Student: The target is a cation transporter from the Bacteroidota/Chlorobiota group, possibly just one domain of it: MDTTETNTTLSATETLTIAGMSCGQCVVAVRQALQELEGIEVQNVTIGSAQIRRDPARATNQQLTEAIEDAGYTLGGIH

The starting antibody Fv, numbered sequentially along each chain, is: VH: EVQLQESGPSLVKPSQTLSLTCSVTGDSIIIRAKSWIRKFPGNKLEYMGYIRAFGETFYHPSLKSRISITRDTSKNQYYLQLNSVTTEDTATYYCARGRTRYWGQGTSVTVSS VL: DIVLTQSPATLSVTPGDSVSLSCRASQSISKRLHWYQQKSHESPRLLIKYASTLMSGIPSRFSGSGSGTDFTLSINSVETEDFGMYFCQQRKAPPFTFGGGTKLEIK

Modelled complex:
Amino acid sequence: MDTTETNTTLSATETLTIAGMSCGQCVVAVRQALQELEGIEVQNVTIGSAQIRRDPARATNQQLTEAIEDAGYTLGGIH
Amino acid sequence: EVQLQESGPSLVKPSQTLSLTCSVTGDSIIIRAKSWIRKFPGNKLEYMGYIRAFGETFYHPSLKSRISITRDTSKNQYYLQLNSVTTEDTATYYCARGRTRYWGQGTSVTVSS
Amino acid sequence: DIVLTQSPATLSVTPGDSVSLSCRASQSISKRLHWYQQKSHESPRLLIKYASTLMSGIPSRFSGSGSGTDFTLSINSVETEDFGMYFCQQRKAPPFTFGGGTKLEIK
């Protein structure tokens, strides 16, 4: 870990494809599920999709998948 | 620490409704779905359905005509109702959270006259 | 429904043997396959998530592999506490079905 001039650099915007979302409350649930992760900025959530920026070492692909699926949805892909 | 505990009757007569409660403690993360799963005699597991944080449900197609999963978020309790039970509904019933990492201890239910 | 077929149904072994348990899905589930152990009078315990990720606190003699339709749970040098039922579960699409189980028993 570099502690002298360390900047936490979030990724470019990535789009998550999310199956099983059918309503506005689903958007709230998905946003909250993603916001529980460390190292993530949740930019937008719509039915079927979320846009995020993240530190991939702190919010990994598997952790994104776990967060979505624990809430009862399915992560289709990360783009 | 998240804990789940099933409660309800251990004996139900055929044609009656089975009603079970799942009490969740130690869980500040309410957005995770809650599931009901049962294990039949003979060690077969059946995923019965889930309820999402805001009340949306999914039911196994074979149970859809008889099952209801509901919740009371103020008590952090989740409910299973299974109508018109037969002896084939005799099983140990579990509630679980998320990817089924957290399971209750299970409650044994016998359907018998 | 996505069907999971586990084989063998029963596996009789001596402690110290190494074993492999099979789970085959009726369609691709990518890596959305989880393995559980259930001993007598206990709740199921999640051993391996996402085909190959070992859960915290599970001994390293357990490992998982596979993707798509064919998955394997391996136990290197079975110990006496490992005897019991093993189930796979898919979480690609609801209903999140389980396999029929493999009973690991002492020979």
């Amino acid at each position: 870990m570099d502690t002298t001039e360390t900047n936490t650099t979030l990724s470019a915007t990535e789009t998550l494809t999310i199956a099983g979302m059918s309503c506005g409350q689903c958007v709230v649930a998905v946003r909250q599920a993603l916001q529980e992760l460390e190292g993530i900025e949740v930019q937008n959530v719509t039915i079927g999709s979320a846009q995020i920026r993240r530190d991939p070492a702190r919010a990994t692909n598997q952790q994104l998948t776990e967060a979505i699926e624990d809430a009862g949805y399915t992560l289709g892909g990360i783009h | 620490e998240v804990q789940l505990q099933e409660s309800g009757p251990s004996l139900v007569k055929p044609s009656q409704t089975l009603s079970l409660t799942c009490s969740v403690t130690g869980d500040s993360i309410i957005i995770r779905a809650k599931s009901w799963i049962r294990k039949f005699p003979g060690n077969k597991l059946e995923y019965m359905g889930y309820i999402r944080a805001f009340g949306e449900t999914f039911y196994h197609p074979s149970l859809k005509s008889r099952i209801s999963i509901t919740r009371d978020t103020s008590k952090n309790q989740y409910y299973l109702q299974l109508n018109s039970v037969t002896t084939e509904d005799t099983a140990t019933y579990y509630c679980a959270r998320g990817r089924t990492r957290y399971w209750g201890q299970g409650t044994s239910v016998t359907v018998s006259s | 429904d996505i069907v999971l077929t586990q084989s063998p149904a029963t596996l009789s072994v001596t402690p110290g043997d190494s074993v492999s348990l099979s789970c085959r899905a009726s369609q691709s589930i990518s890596k959305r396959l989880h393995w559980y152990q259930q001993k007598s009078h206990e709740s199921p315990r999640l051993l391996i998530k996402y085909a190959s990720t070992l859960m915290s606190g599970i001994p390293s003699r357990f490992s998982g592999s596979g993707s798509g339709t064919d998955f394997t749970l391996s136990i290197n040098s079975v110990e006496t506490e490992d005897f019991g039922m093993y189930f796979c579960q898919q979480r690609k699409a609801p209903p999140f079905t389980f396999g029929g189980g493999t009973k690991l028993e002492i020979k």

All the structures and effects we discuss come from computational prediction, not measurement.

Heavy Arg52, in CDR-H2, hydrogen-bonds to the backbone of target Gly20 and Gly72 and lies against Gly72 and Tyr73. Is mutating arginine 52 to alanine predicted to weaken or strengthen the association?

Tutor: To weaken it greatly. The mutant cannot be placed reliably on the target. Alanine probably lacks both the reach and the hydrogen-bond donors to engage those loops.

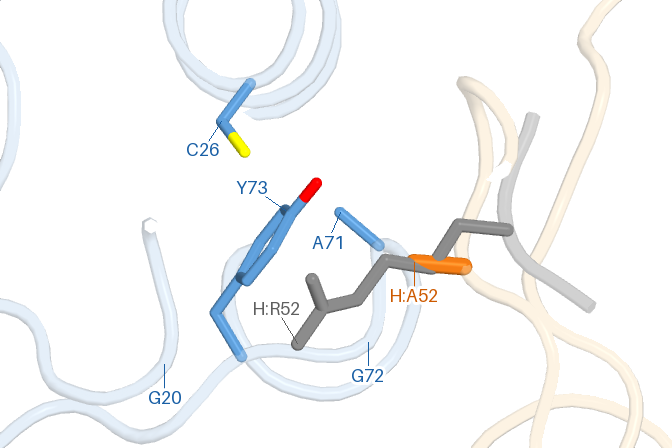
Heavy arginine 52 to alanine near target Gly20, Gly72 and Tyr73, with the old side chain gray, the new one orange and target residues blue. Throughout, dashed lines are the polar contacts of just the one model drawn; the text follows the consensus of the predictions, so the two can differ.

Student: Heavy Ile29, in CDR-H1, rests against target Glu36. Relative to the parent sequence, is isoleucine 29 to methionine predicted to bind more tightly or more loosely?

Tutor: Neither. Methionine also rests against Glu36, and light Tyr50 gains a contact with target Glu69, but without benefit. The parent sequence stays.

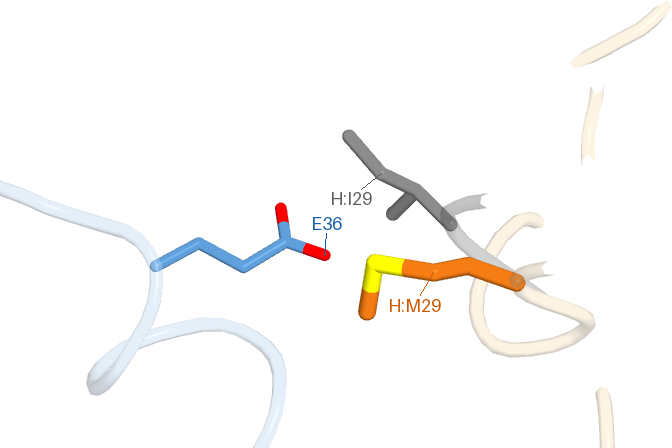
Heavy isoleucine 29 to methionine beside target Glu36.

Student: Light Thr53, in CDR-L2, hydrogen-bonds to target Gln62. What would you anticipate from threonine 53 to isoleucine?

Tutor: Essentially no change in predicted binding, so threonine stays. Isoleucine replaces the hydrogen bond with simple contact, and heavy Arg52 loses some contact with target Gly72. The bond to Gln62 appears dispensable.

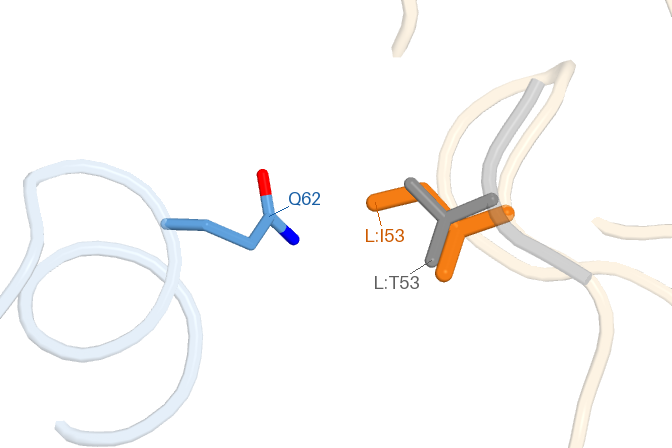
Light threonine 53 to isoleucine beside target Gln62.

Student: Back to heavy Arg52 and its bonds to the target's backbone. Does arginine 52 to leucine leave predicted binding intact?

Tutor: No, it impairs it, and again no dependable bound arrangement emerges. Leucine offers more bulk than alanine, but neither side chain can donate a hydrogen bond, which suggests that arginine's long, polar reach matters. Arginine stays.

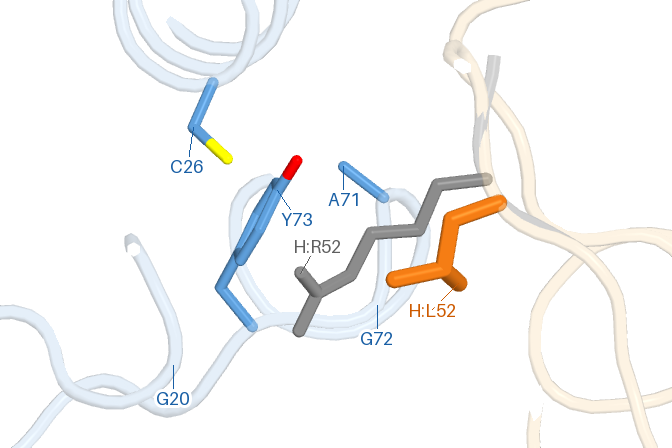
Heavy arginine 52 to leucine near target Gly20, Gly72 and Tyr73.

Student: Does modelled binding survive shortening heavy Ile29, the neighbour of target Glu36, with isoleucine 29 to valine?

Tutor: Yes, it is about the same. Valine only grazes Glu36, so close contact here seems to contribute little. The parent sequence is unchanged.

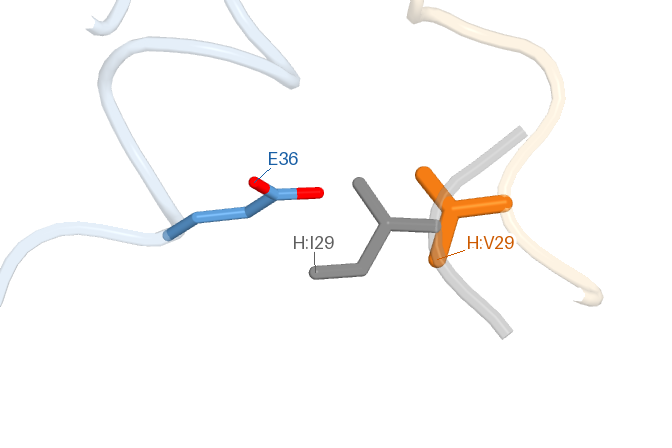
Heavy isoleucine 29 to valine beside target Glu36.

Student: Heavy Phe54, in CDR-H2, lies against target Gln25, Val28 and Ala29. Is phenylalanine 54 to glycine expected to weaken or strengthen the association?

Tutor: To strengthen it, and this mutant becomes the parent sequence. The backbone of Gly54 hydrogen-bonds to target Tyr73, and heavy Ala53 forms a backbone-to-backbone bond with target Ala71. Heavy Tyr50 and Arg52 gain contact with target Gly72 and Gly20, respectively, while heavy Ile31 loses target Ala33 and light Arg32 loses some contact with Glu69. Removing the ring probably lets the loop settle closer, and glycine's flexibility may help.

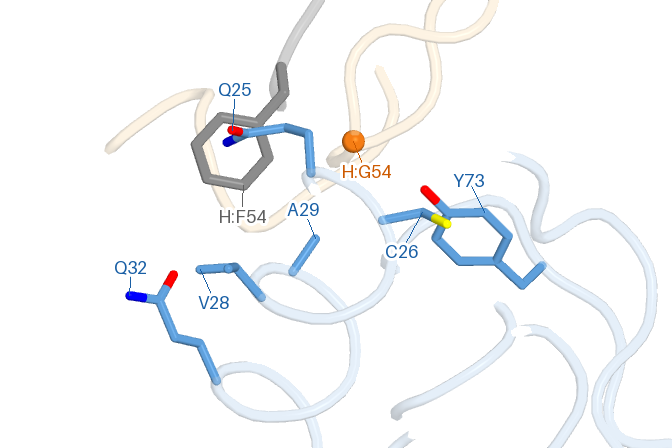
Heavy phenylalanine 54 to glycine, with target Gln25, Val28, Ala29 and Tyr73.

Student: Heavy Ile30, in CDR-H1, just brushes target Gln32. Is the isoleucine 30 to threonine mutant a tighter or a looser binder in the predictions?

Tutor: Neither, so isoleucine stays. Threonine makes no lasting contact, heavy Ile31 loses target Gln32 and Glu36, and heavy Arg52 loses its bond to Gly20. Those contacts appear to be secondary.

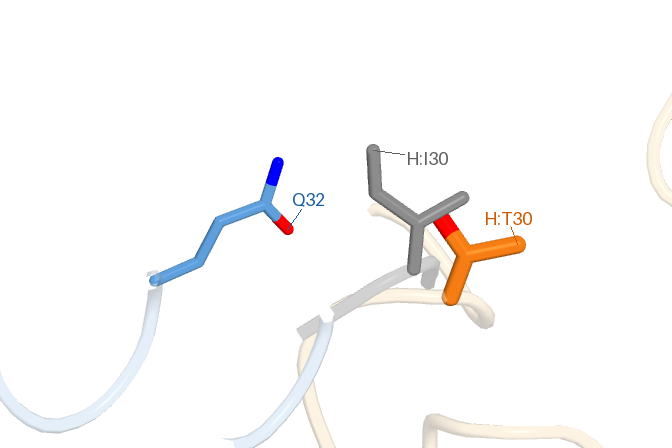
Heavy isoleucine 30 to threonine near target Gln32.

Student: Light Tyr50, in CDR-L2, covers target Thr65, Glu66 and Glu69 and hydrogen-bonds to Glu69. What would you anticipate from tyrosine 50 to lysine?

Tutor: A decline in predicted binding, so tyrosine stays. Lysine forms a salt bridge with Glu69 but gives up the broad contact with that helix. Heavy Arg99 also loses its close contact and backbone hydrogen bond with target Asp70, and heavy Tyr50 loses Gly72. Even on an acidic surface, an added charge apparently cannot replace a well-seated ring.

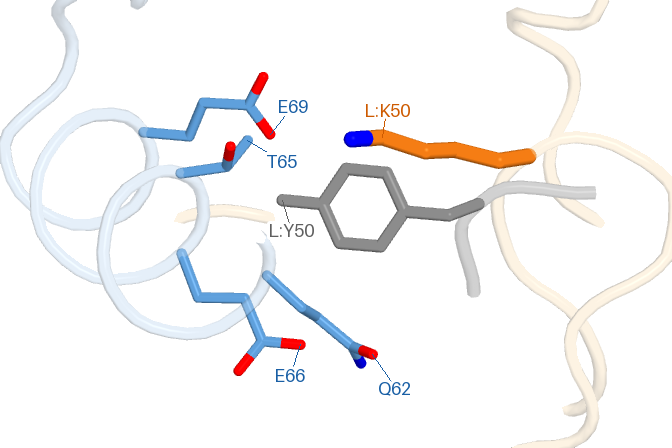
Light tyrosine 50 to lysine, with target Thr65, Glu66 and Glu69.

Student: Heavy Glu56, in CDR-H2, hydrogen-bonds to target Tyr73 and the backbone of Ser22, and touches Cys23 and Tyr73. Does glutamate 56 to glutamine leave computed binding intact?

Tutor: No, it impairs it, and glutamate stays. Glutamine loses both hydrogen bonds and rests on target Cys26 instead, while light Tyr50 loses some contact with Glu69. The site probably favors a charged carboxylate, whose two oxygens can both accept hydrogen bonds.

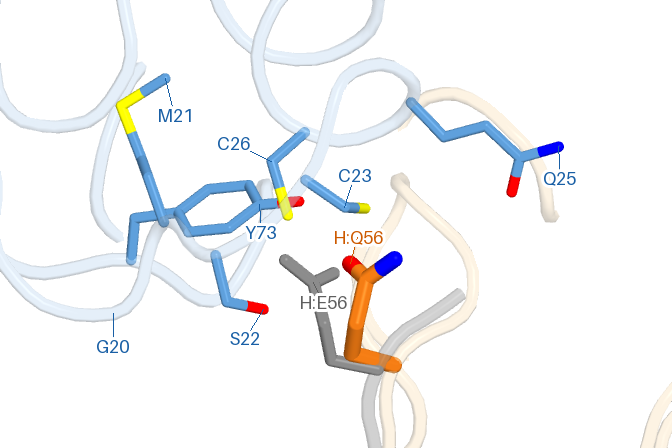
Heavy glutamate 56 to glutamine, with target Ser22, Cys23, Cys26 and Tyr73.

Student: Heavy Tyr50, in CDR-H2, touches target Gly72 and hydrogen-bonds to its backbone. Does predicted binding survive tyrosine 50 to leucine?

Tutor: Yes, and it improves, making this the new parent sequence. Leucine keeps the contact with Gly72 without the hydrogen bond, and heavy Arg52 loses its bond to Gly20. The contacts do not explain the gain, though a smaller side chain may fit more easily here.

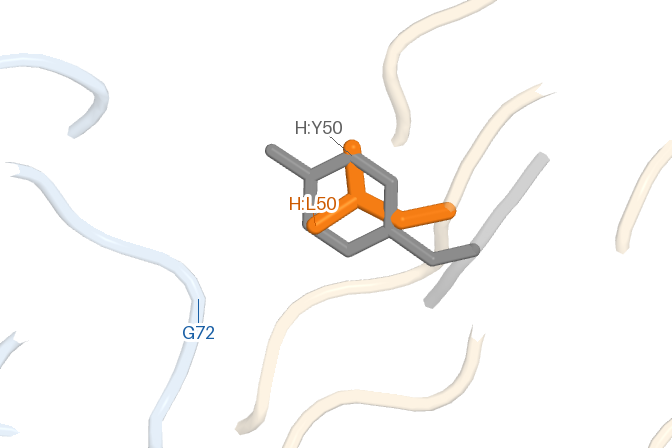
Heavy tyrosine 50 to leucine beside target Gly72.

Student: Heavy Arg32, in CDR-H1, forms a salt bridge with target Glu36 and leans on Asp70. Is arginine 32 to phenylalanine predicted to weaken or strengthen the association?

Tutor: It does neither, so the mutation is not kept. Phenylalanine still leans on Asp70, but the salt bridge goes, as does the contact between light Tyr50 and target Gln62. Arginine's bridge may be worth little, or the ring may compensate for its loss.

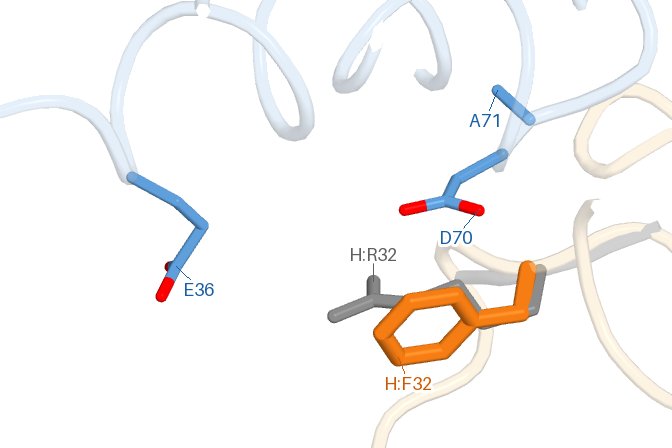
Heavy arginine 32 to phenylalanine, with target Glu36 and Asp70.

Student: Heavy Gly54 bonds to target Tyr73 through its backbone. Is the glycine 54 to aspartate mutant expected to bind more tightly or more loosely?

Tutor: Far more loosely, and the model finds no convincing placement for it. Since glycine also outperforms phenylalanine, the loop likely needs room or flexibility here, and a negative charge beside heavy Glu56 may add to the cost. Glycine stays.

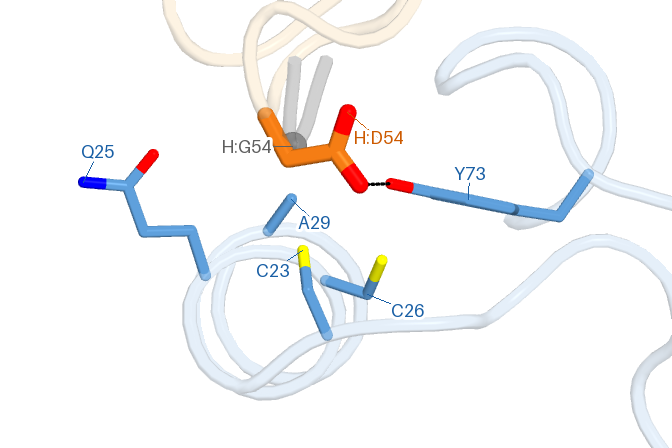
Heavy glycine 54 to aspartate near target Cys23, Gln25, Cys26 and Tyr73.

Student: Heavy Arg32 still bridges to target Glu36 and touches Asp70. What would you anticipate from arginine 32 to lysine?

Tutor: A predicted improvement, and the mutant becomes the parent sequence. Lysine keeps both interactions, while heavy Ser28 gains a hydrogen bond to Glu36 and heavy Ile30 now touches it too. The slimmer cation may let CDR-H1 gather around that glutamate in a way that neither arginine nor phenylalanine does.

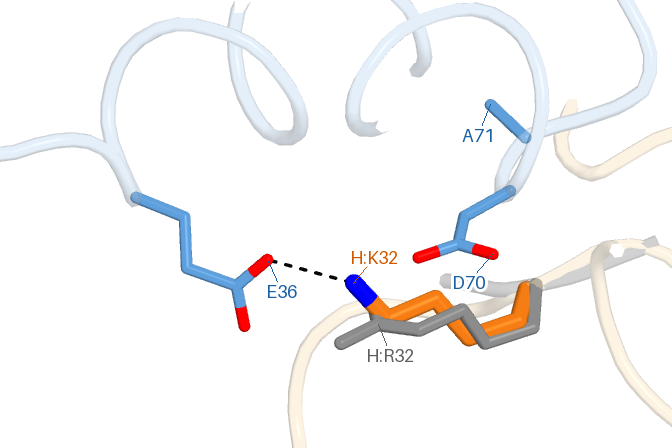
Heavy arginine 32 to lysine, with target Glu36 and Asp70.

Student: Heavy Glu56 retains its hydrogen bonds to target Ser22 and Tyr73 and its contact with Cys23. Does glutamate 56 to phenylalanine leave modelled binding intact?

Tutor: No, it impairs it severely, so glutamate stays. The ring lies against Ser22 and Cys23 but makes neither hydrogen bond. Heavy Ser28 also loses its bond to target Glu36, and heavy Ile30 its contact with Gln32. As with glutamine, touching this region seems a poor substitute for bonding to it.

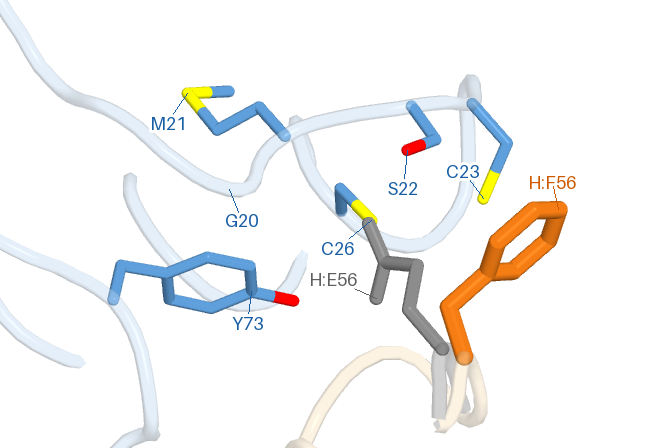
Heavy glutamate 56 to phenylalanine, with target Ser22, Cys23 and Tyr73.

Student: Light Arg32, in CDR-L1, forms a salt bridge with target Glu69 and hydrogen-bonds to the backbone of Leu75. Does predicted binding survive arginine 32 to lysine in this chain?

Tutor: Yes, essentially unchanged, so arginine stays. Lysine keeps the salt bridge but misses Leu75, and light Tyr50 loses some contact with target Thr65 and Glu69. Either positive residue seems adequate.

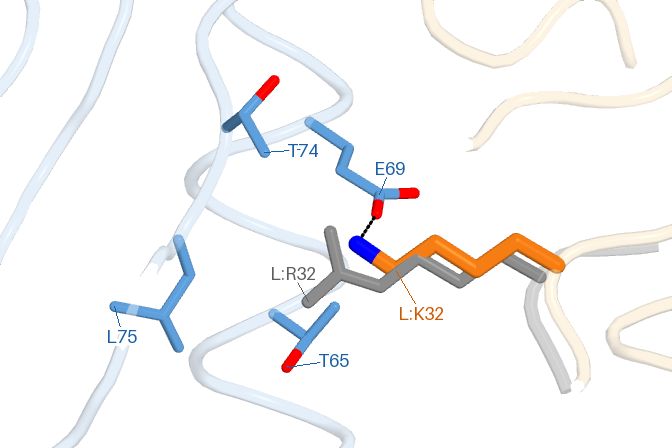
Light arginine 32 to lysine, with target Glu69 and Leu75.

Student: Heavy Lys32 pairs with target Glu36 and rests on Asp70. Is lysine 32 to tyrosine predicted to weaken or strengthen the association?

Tutor: To weaken it, so lysine stays. Tyrosine keeps the Asp70 contact, but the salt bridge and heavy Ser28's bond to Glu36 both disappear. An aromatic ring can match arginine here, as phenylalanine shows, but apparently cannot support the network that forms with lysine.

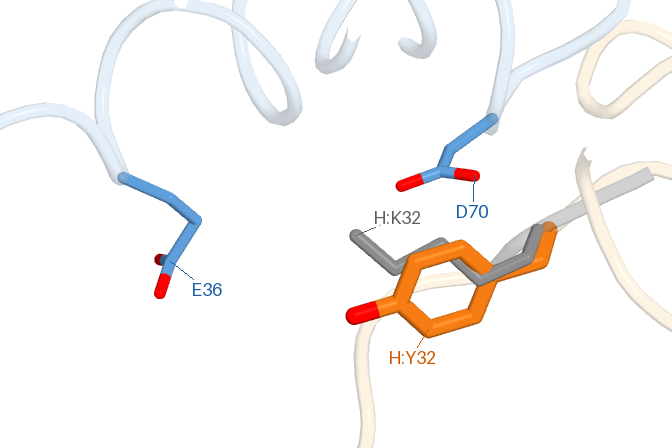
Heavy lysine 32 to tyrosine, with target Glu36 and Asp70.

Student: Which design comes out best overall?

Tutor: The one carrying three heavy-chain mutations: phenylalanine 54 to glycine, tyrosine 50 to leucine and arginine 32 to lysine. It is predicted to bind far better than the starting antibody, with a confidently modelled interface: VH: EVQLQESGPSLVKPSQTLSLTCSVTGDSIIIKAKSWIRKFPGNKLEYMGLIRAGGETFYHPSLKSRISITRDTSKNQYYLQLNSVTTEDTATYYCARGRTRYWGQGTSVTVSS VL: DIVLTQSPATLSVTPGDSVSLSCRASQSISKRLHWYQQKSHESPRLLIKYASTLMSGIPSRFSGSGSGTDFTLSINSVETEDFGMYFCQQRKAPPFTFGGGTKLEIK

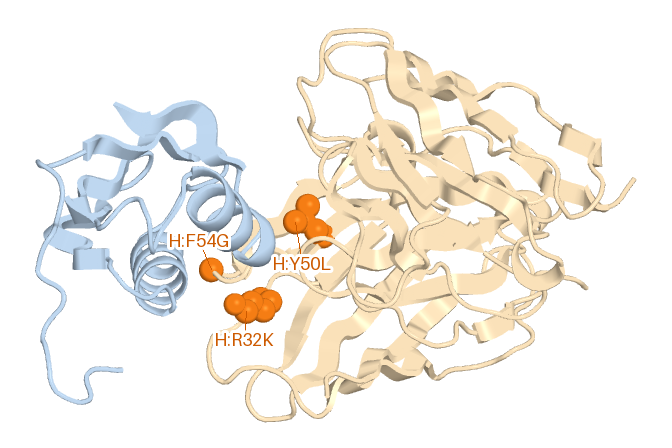
The whole final complex, with the target pale blue, the binder pale orange and the side chains that differ from the start as orange spheres.

Student: So what does this target want from a binder?

Tutor: At the target's Gly20 to Cys23 loop and its Ala71 to Tyr73 stretch, the predictions favor a close, hydrogen-bonded fit. That means arginine at heavy 52, glutamate at heavy 56, leucine over tyrosine at heavy 50, and glycine at heavy 54, where the binder's own backbone does the bonding.

Along the acidic helices, they favor well-placed positive residues. Heavy Lys32 pairs with target Glu36, light Arg32 or a lysine pairs with Glu69, and the ring of light Tyr50 covers the stretch from Gln62 to Glu69. Heavy Arg99 bridges to Glu66 and Asp70, and light Lys49 to Glu66, though neither is tested by mutation. Heavy 29 and 30 and light 53 tolerate the substitutions tried.

The predictions argue against short nonpolar residues at heavy 52, bulk or negative charge at heavy 54, losing the carboxylate at heavy 56, replacing heavy Lys32 with a ring, and trading light Tyr50 for one more positive charge.